Biochemist: The target is structural protein P5 from Pseudomonas: MTQSQPRGIRNRNPGNIDYNSRNDWQGQIGKEPGGRFAIFDTPENGIRALGKLLINYRGKDGMPGVGGKGIDTVLETINRWAPSNENDTQAYATAVAKRIGVRTTDPIDIRHPPTLKGMVLGIIVHENGGNPYAPAIIDEGVRRALA

The starting minibinder is: DDEVVEPFADDDDDNGLVTLRDLLDVVGVYVLAKRRFRRQMAAFARKLANSNVSPEERARLIAAREQTVADFVHQVRASIALYRELLEELLAQQ

The two are predicted to dock like this:
């Protein structure tokens, strides 16, 4: 009965990462038919890709007056991840930051495993309306992203 | 291990239909995965050829190699399943 699942769960791509033919993600097997999102062979690899993409934001241009130089806060990360209007971005970032236990504008180290895990979980919940994965699946995906 | 990361989709419209390009993408992704698998196997071979590897590290490397093979086989099976599903859908759209 997988047809009723959110698309990110069906695709084993809970971050709804876009397919791009130039990307060589571990475990990527194709593109969602009739859509734009990548399909992964396992959820652990989809979570790995999400984590890798968040880590890759380090050193990218951040938001003026927020945090230090570059993307180093939850707010800046979410703004880059899912650009939207200011209110929607703030609400999204607030929910994620609460999960980690920081304010949206507090400096963070995305490579700190609990921080990355919290970011990943917050995004999964937002994108899919919940987290269907056992903790071991999340932990393994996060471990792969940091490896 | 430098993966290419493009944050945005190729310039495609969402229309709900399977296309021949979707099938070709599965093949192309498989080719990239096969190349990565070959690189991983070569890396294991180099590490296992090092005479300084302890018996414990050797056992760990052998287990990791076996897991890498199992993971690749699983990925290939997932790729074949996806290809078959897309082909059936494409034919049904005709």
């Amino acid at each position: 009965m997988t047809q009723s699942q959110p698309r990110g769960i069906r695709n084993r791509n809970p971050g709804n990462i876009d397919y791009n033919s130039r990307n060589d993600w571990q475990g990527q097997i194709g593109k969602e038919p009739g859509g734009r999102f990548a399909i992964f062979d396992t959820p652990e690899n989809g979570i790995r890709a999400l984590g890798k993409l968040l880590i890759n934001y380090r050193g990218k241009d951040g938001m003026p007056g927020v945090g230090g130089k570059g993307i180093d806060t939850v707010l800046e990360t979410i703004n880059r991840w899912a650009p939207s209007n200011e209110n929607d971005t703030q609400a999204y970032a607030t929910a994620v930051a609460k999960r980690i236990g920081v304010r949206t504008t507090d400096p963070i180290d995305i490579r700190h495993p609990p921080t990355l895990k919290g970011m990943v979980l917050g995004i999964i919940v937002h994108e899919n309306g919940g987290n269907p994965y056992a903790p071991a699946i999340i932990d393994e995906g996060v471990r792969r992203a940091l490896a | 291990d430098d993966e290419v990361v493009e944050p945005f989709a190729d310039d495609d419209d969402d229309n709900g239909l399977v296309t021949l390009r979707d099938l070709l993408d599965v093949v192309g992704v498989y080719v990239l995965a096969k190349r990565r698998f070959r690189r991983q196997m070569a890396a294991f071979a180099r590490k296992l050829a090092n005479s300084n590897v302890s018996p414990e590290e050797r056992a760990r490397l052998i287990a990791a190699r076996e897991q890498t093979v199992a993971d690749f086989v699983h990925q290939v099976r997932a790729s074949i399943a996806l290809y078959r599903e897309l082909l059936e859908e494409l034919l049904a759209q005709q």

Every structure and binding outcome here is computed, not measured.

How does predicted binding shift, if at all, with G16R+R39F+L86E?

Structural biologist: Binder Gly16 and Arg39 only graze target Gly34 and Asp24, respectively, while Leu86, in the binder's second helix, rests against target Pro33. It shifts sharply downward, leaving no reliable pose. A charge replacing the nonpolar contact with Pro33 may contribute, but any of the three replacements could be responsible.

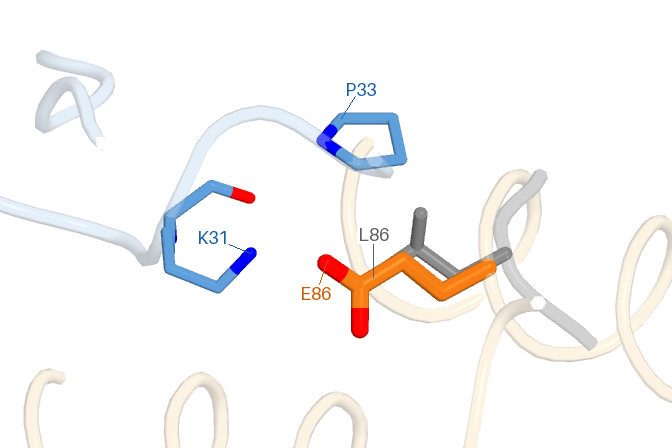
L86E is overlaid on the earlier pose near target Lys31 and Pro33, with the old side chain gray, the new one orange and target residues blue. The close-ups each come from a single predicted structure, whose polar contacts are dashed; the text goes by what most predictions agree on, which may be fewer bonds.

Biochemist: Against the starting design, our reference, would you tag E6N+L32R+R36Y as better, worse or a tie?

Structural biologist: Binder loop residue Glu6 forms a salt bridge with target Arg22 and touches Asn20 and Asn23. In the binder's first helix, Leu32 leans on target Asp24, while Arg36 pairs with its charge and hydrogen-bonds to its backbone. The prediction is worse. There is no dependable pose to inspect, but removing charged partners for both Arg22 and Asp24 is a plausible cost.

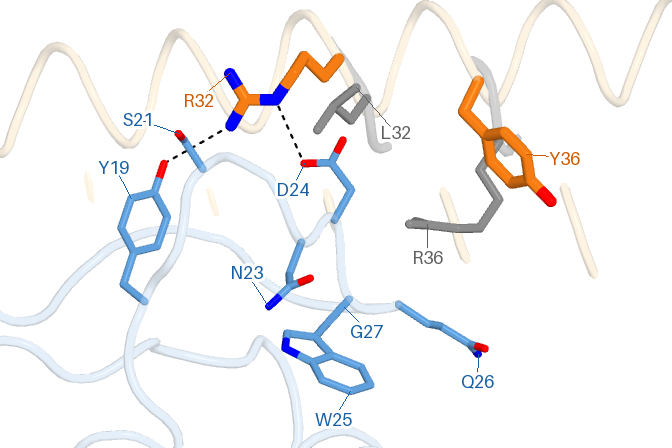
L32R+R36Y is shown near target Asn23, Asp24, Trp25 and Gln26.

Biochemist: Would E6D+A9G+S79I help or hurt the modelled interaction?

Structural biologist: Binder Glu6 pairs with target Arg22, loop residue Ala9 meets target Asp18, and Ser79 in the second helix skims target Ile29. Neither, really. Asp6 keeps the salt bridge, Gly9 keeps a backbone hydrogen bond to Asp18, and Ile79 settles against Ile29. Binder Val5 loses target Trp25 and Leu53, so gains and losses may cancel.

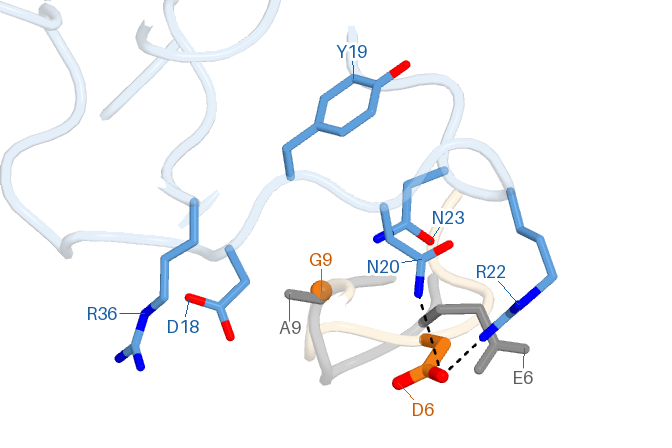
E6D+A9G is shown with target Asp18, Asn20 and Arg22.

Biochemist: Does D10E+Q75M+S79N shift predicted binding?

Structural biologist: Binder loop residue Asp10 touches target Asn20 and hydrogen-bonds to Ser21. In the second helix, Gln75 lies against target Gly27 and Asp41 and hydrogen-bonds to the Gln28 backbone; binder Ser79 grazes target Ile29. It shifts far downward, without a trustworthy pose. Glutamate may overreach Ser21, and methionine lacks glutamine's hydrogen-bonding amide, though their effects aren't separated.

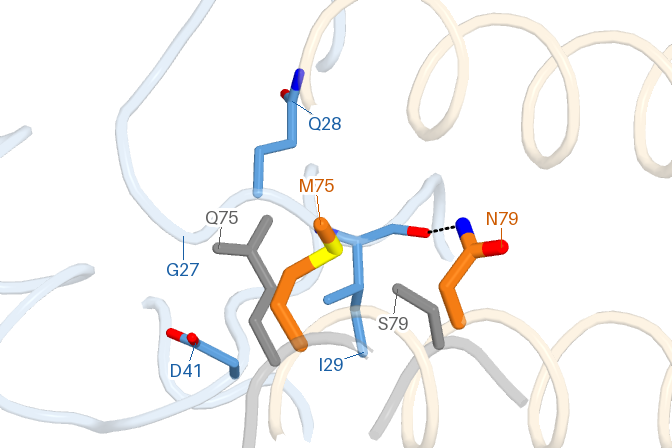
Q75M+S79N is shown beside target Gly27, Gln28, Ile29 and Asp41.

Biochemist: Better, worse or tie for N15G+H74R+Q75R?

Structural biologist: Binder loop residue Asn15 has no lasting partner, while His74 and Gln75 both touch target Asp41, with Gln75 also bonding to the target backbone. Much worse, by prediction, and no convincing pose emerges. Arginines might seem suited to an aspartate, but perhaps they are too bulky here.

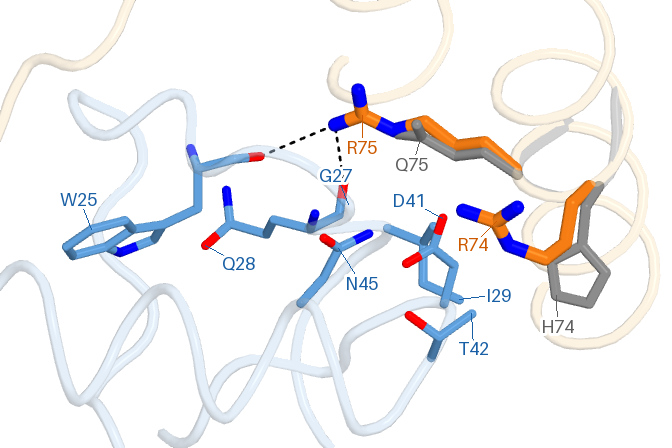
H74R+Q75R is shown near target Gln28, Asp41 and Thr42.

Biochemist: Is V5L expected to help or hurt?

Structural biologist: Val5, in the binder's loop, sits against target Trp25 and Leu53. Neither, really. Leu5 finds no stable contact, and binder Glu6 loses its salt bridge to target Arg22. The contacts don't explain why these losses cost so little.

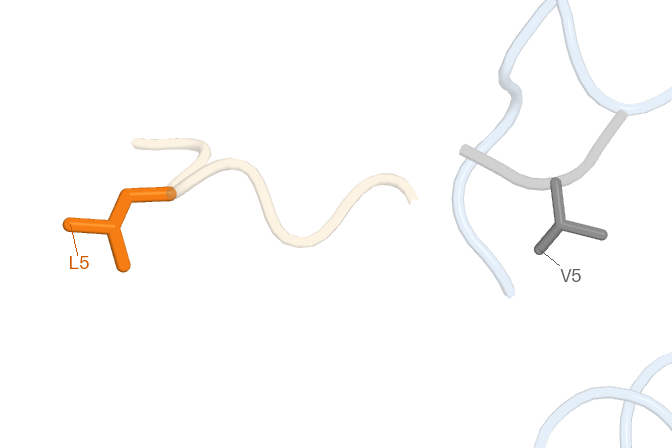
V5L is shown with the old binder overlaid on the new pose.

Biochemist: How does modelled binding shift with Q75A alone?

Structural biologist: Binder Gln75 touches target Gly27 and Asp41 and hydrogen-bonds to the Gln28 backbone. It shifts downward, and the pose becomes uncertain. This trial isolates the position, suggesting that glutamine's reach and amide matter, consistent with the methionine and arginine variants.

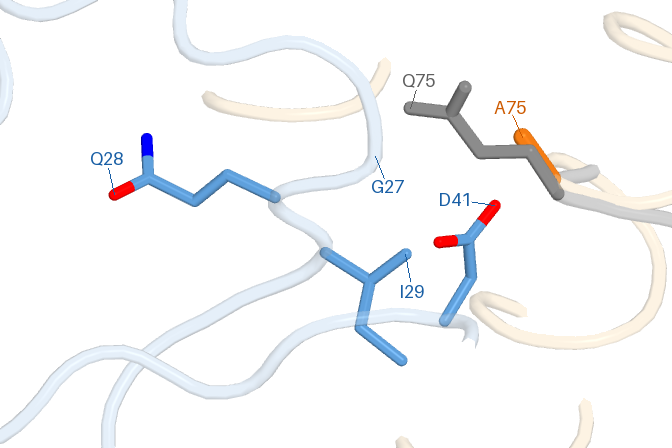
Q75A is shown with target Gly27, Gln28, Ile29 and Asp41.

Biochemist: Which tag fits E3D: better, worse or tie?

Structural biologist: Binder loop residue Glu3 rests on target Trp25, hydrogen-bonds to the Gln26 backbone and pairs with Arg48. A predicted tie. The shorter Asp3 only brushes target Asp24 and Trp25, and binder Glu6 loses contacts too. A new salt bridge from binder Asp12 to target Lys31 may compensate.

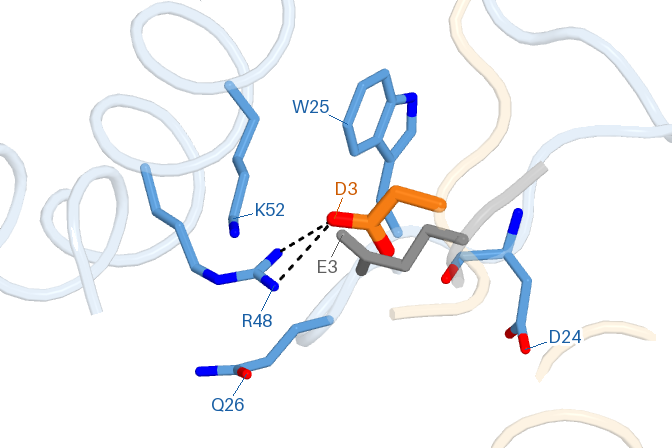
E3D is shown near target Trp25, Gln26 and Arg48.

Biochemist: Would D14M help or hurt?

Structural biologist: Binder loop residue Asp14 lies against target Gly35. Neither, in the predictions. Met14 just reaches target Gly34, the pose moves, and binder Glu3 loses its bonds to target Gln26 and Arg48. The contacts don't account for the tie. The starting design remains the reference.

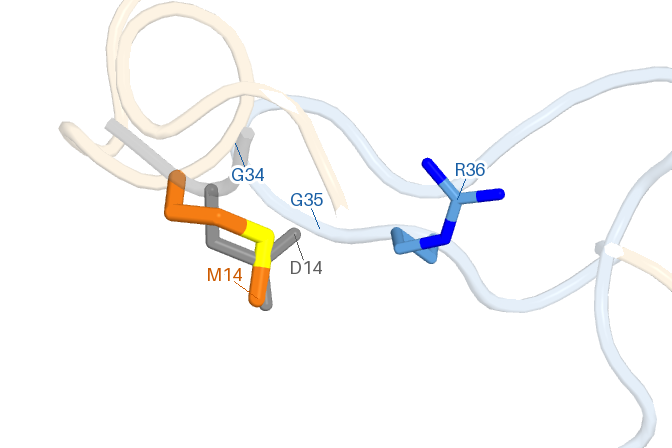
D14M is shown beside target Gly34, Gly35 and Arg36.

Biochemist: What shift, if any, is predicted for D11Y?

Structural biologist: Asp11, in the binder's loop, has no consistent target contact. It shifts upward, making this the reference. Tyr11 lies against target Lys31 and binder Asp22 gains target Pro33, although contacts with target Gly35 and Asp24 are lost. An aromatic ring can cover lysine's hydrocarbon stem, but the benefit might also come from removing aspartate.

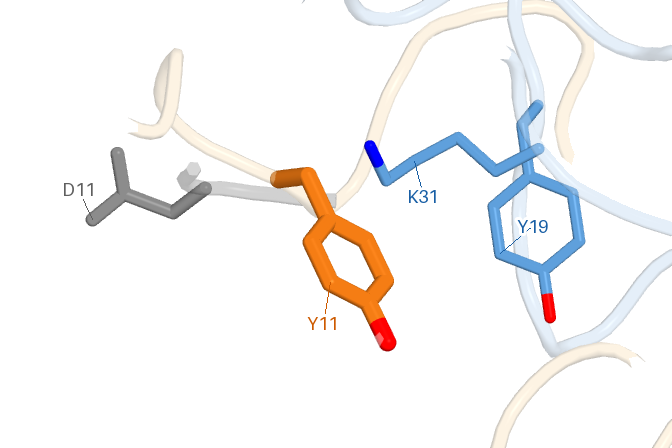
D11Y is shown with target Tyr19 and Lys31.

Biochemist: Is D13K better, worse or a tie?

Structural biologist: Binder loop residue Asp13 only skims target Gly35. Worse, as modelled. Lys13 grazes target Gly34 and Gly35, while binder Ala9 loses its backbone hydrogen bond to target Asp18 and binder Asp22 leaves target Pro33. Reversing the charge may unsettle the loop.

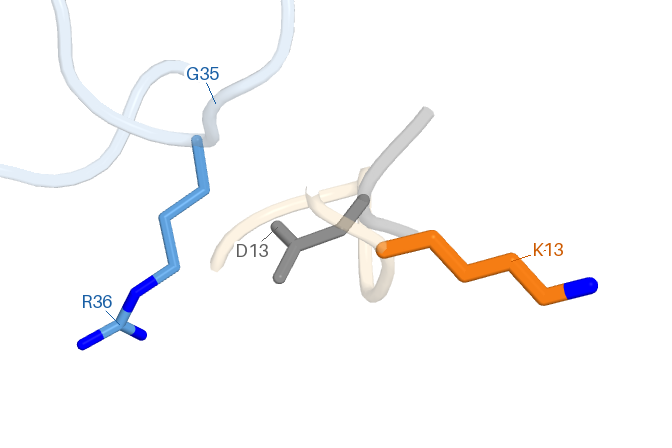
D13K is shown near target Gly35 and Arg36.

Biochemist: Would V29M help or hurt predicted binding?

Structural biologist: Val29, in the binder's first helix, nestles against target Tyr19, Gln28 and Ile29. It helps, and joins the reference. Met29 keeps those partners; binder Arg36 gains target Gln26, and binder Gln75 gains target Ile29 as binder Ala78 loses it. A longer, flexible side chain probably fits this patch more closely.

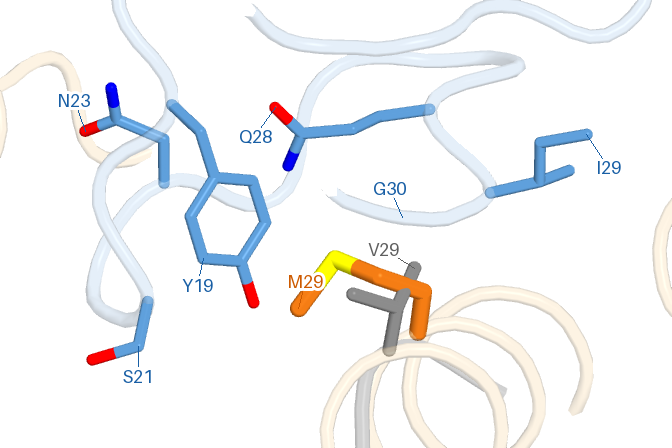
V29M is shown among target Tyr19, Gln28 and Ile29.

Biochemist: How does computed binding shift with M29I?

Structural biologist: Binder Met29 contacts target Tyr19, Gln28 and Ile29. It shifts steeply downward. The isoleucine trades Gln28 for target Gly30, and binder Asp25 loses its hydrogen bond to Tyr19. Like valine, isoleucine branches near the backbone, which may suit this spot less well than methionine's unbranched chain.

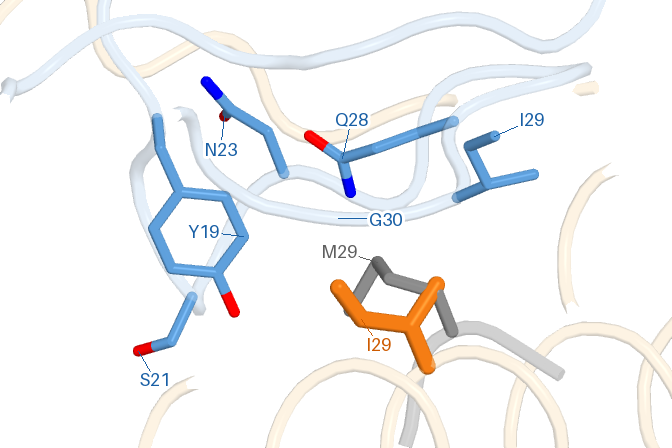
M29I is shown with target Tyr19, Gln28, Ile29 and Gly30.

Biochemist: How would you tag Y11E: better, worse or tie?

Structural biologist: Binder Tyr11 rests on target Lys31. A computed tie, although Glu11 holds no lasting contact. So neither the ring nor removal of negative charge fully explains the earlier gain; aspartate itself may suit this loop poorly. Tyr11 stays.

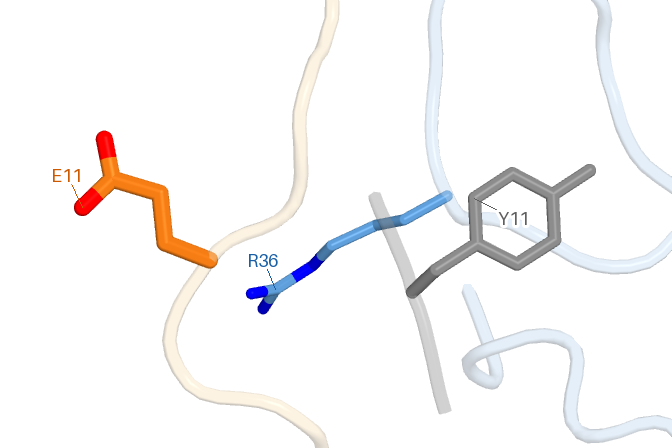
Y11E is shown near target Arg36, with the old binder overlaid on the new pose.

Biochemist: Would P7E+A9S+P55A help or hurt?

Structural biologist: Binder Pro7 grazes target Asp18. Binder Ala9 makes a backbone hydrogen bond to Asp18 and touches target Arg36, while Pro55 in the binder's second helix has no regular partner. It is predicted to help, and all three enter the reference. Glu7 forms a salt bridge with target Arg80, and Ser9 keeps alanine's contacts while adding a hydrogen bond to the target Tyr19 backbone. Ala55 gains no contact. The new polar bonds are the likely reason, though no replacement is isolated.

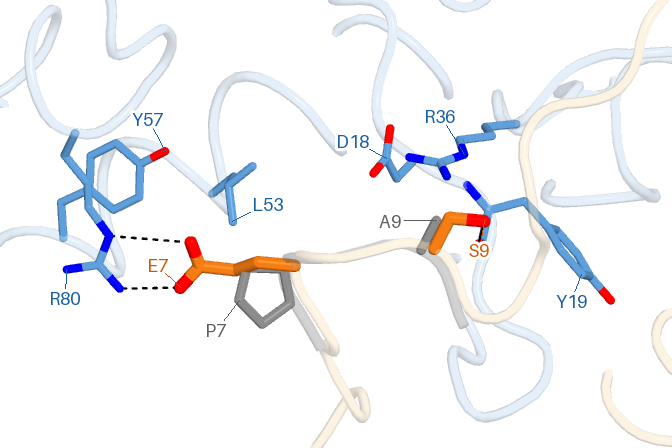
P7E+A9S is shown with target Asp18, Tyr19, Arg36 and Arg80.

Biochemist: Does predicted binding shift with L32Y?

Structural biologist: Binder Leu32 leans on target Asp24. It doesn't shift appreciably, so leucine stays. Tyr32 spreads across target Arg22, Asn23 and Asp24 and hydrogen-bonds to the Ser21 backbone. Those extra contacts may only repay the cost of displacing water from a polar surface.

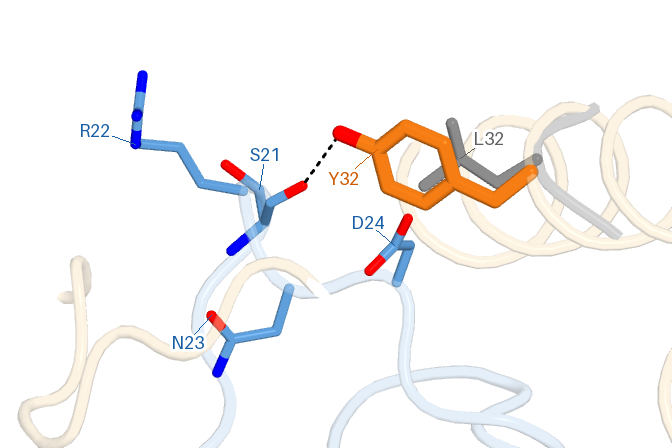
L32Y is shown beside target Ser21, Arg22, Asn23 and Asp24.

Biochemist: Better, worse or tie for F8L+D10A+D25N?

Structural biologist: The backbone of binder Phe8 hydrogen-bonds to target Asn20, binder Asp10 to target Ser21, and Asp25 in the first helix to target Tyr19. Far worse, in the predictions. The pose changes: Leu8 and Ala10 lose their hold, and Asn25 sits by target Gly59, Asp61 and Lys69. The original hydrogen bonds probably position the binder together, though their individual shares are unknown.

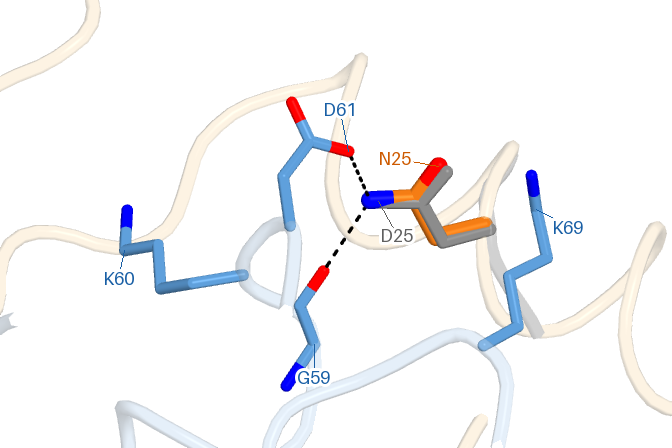
D25N is shown near target Gly59, Asp61 and Lys69, with the old binder overlaid on the new pose.

Biochemist: Which design comes out best overall?

Structural biologist: The one carrying P7E+A9S+D11Y+V29M+P55A, predicted to bind far better than the start, with a confidently modelled interface. Its sequence is: DDEVVEEFSDYDDDNGLVTLRDLLDVVGMYVLAKRRFRRQMAAFARKLANSNVSAEERARLIAAREQTVADFVHQVRASIALYRELLEELLAQQ

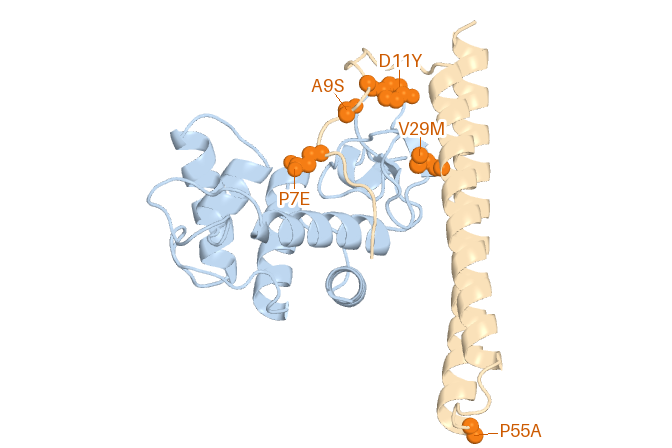
The final complex shows the target in pale blue and the binder in pale orange, with side chains that differ from the start as orange spheres.

Biochemist: What does this target want from a binder?

Structural biologist: The predictions favor an acidic loop that hydrogen-bonds along target Asp18 to Asp24, using its backbone and the short polar side chains of binder Ser9 and Asp10. Binder glutamates at 3, 6 and 7 meet target Arg48, Arg22 and Arg80, respectively, although the first two bridges appear dispensable. At binder position 11, tyrosine is favored over aspartate, with glutamate comparable to tyrosine.

On the binder's helices, they favor flexible Met29 against target Tyr19, Gln28 and Ile29, and the Gln75 amide at the target Gln28 backbone. Single replacements support both. Evidence for keeping binder Asp10, Asp25, Arg36 and Leu86 comes only from combined replacements.

They disfavor isoleucine at binder position 29, lysine at 13 and losing glutamine at 75, and extra contacts alone, as with tyrosine at 32, need not improve predicted binding.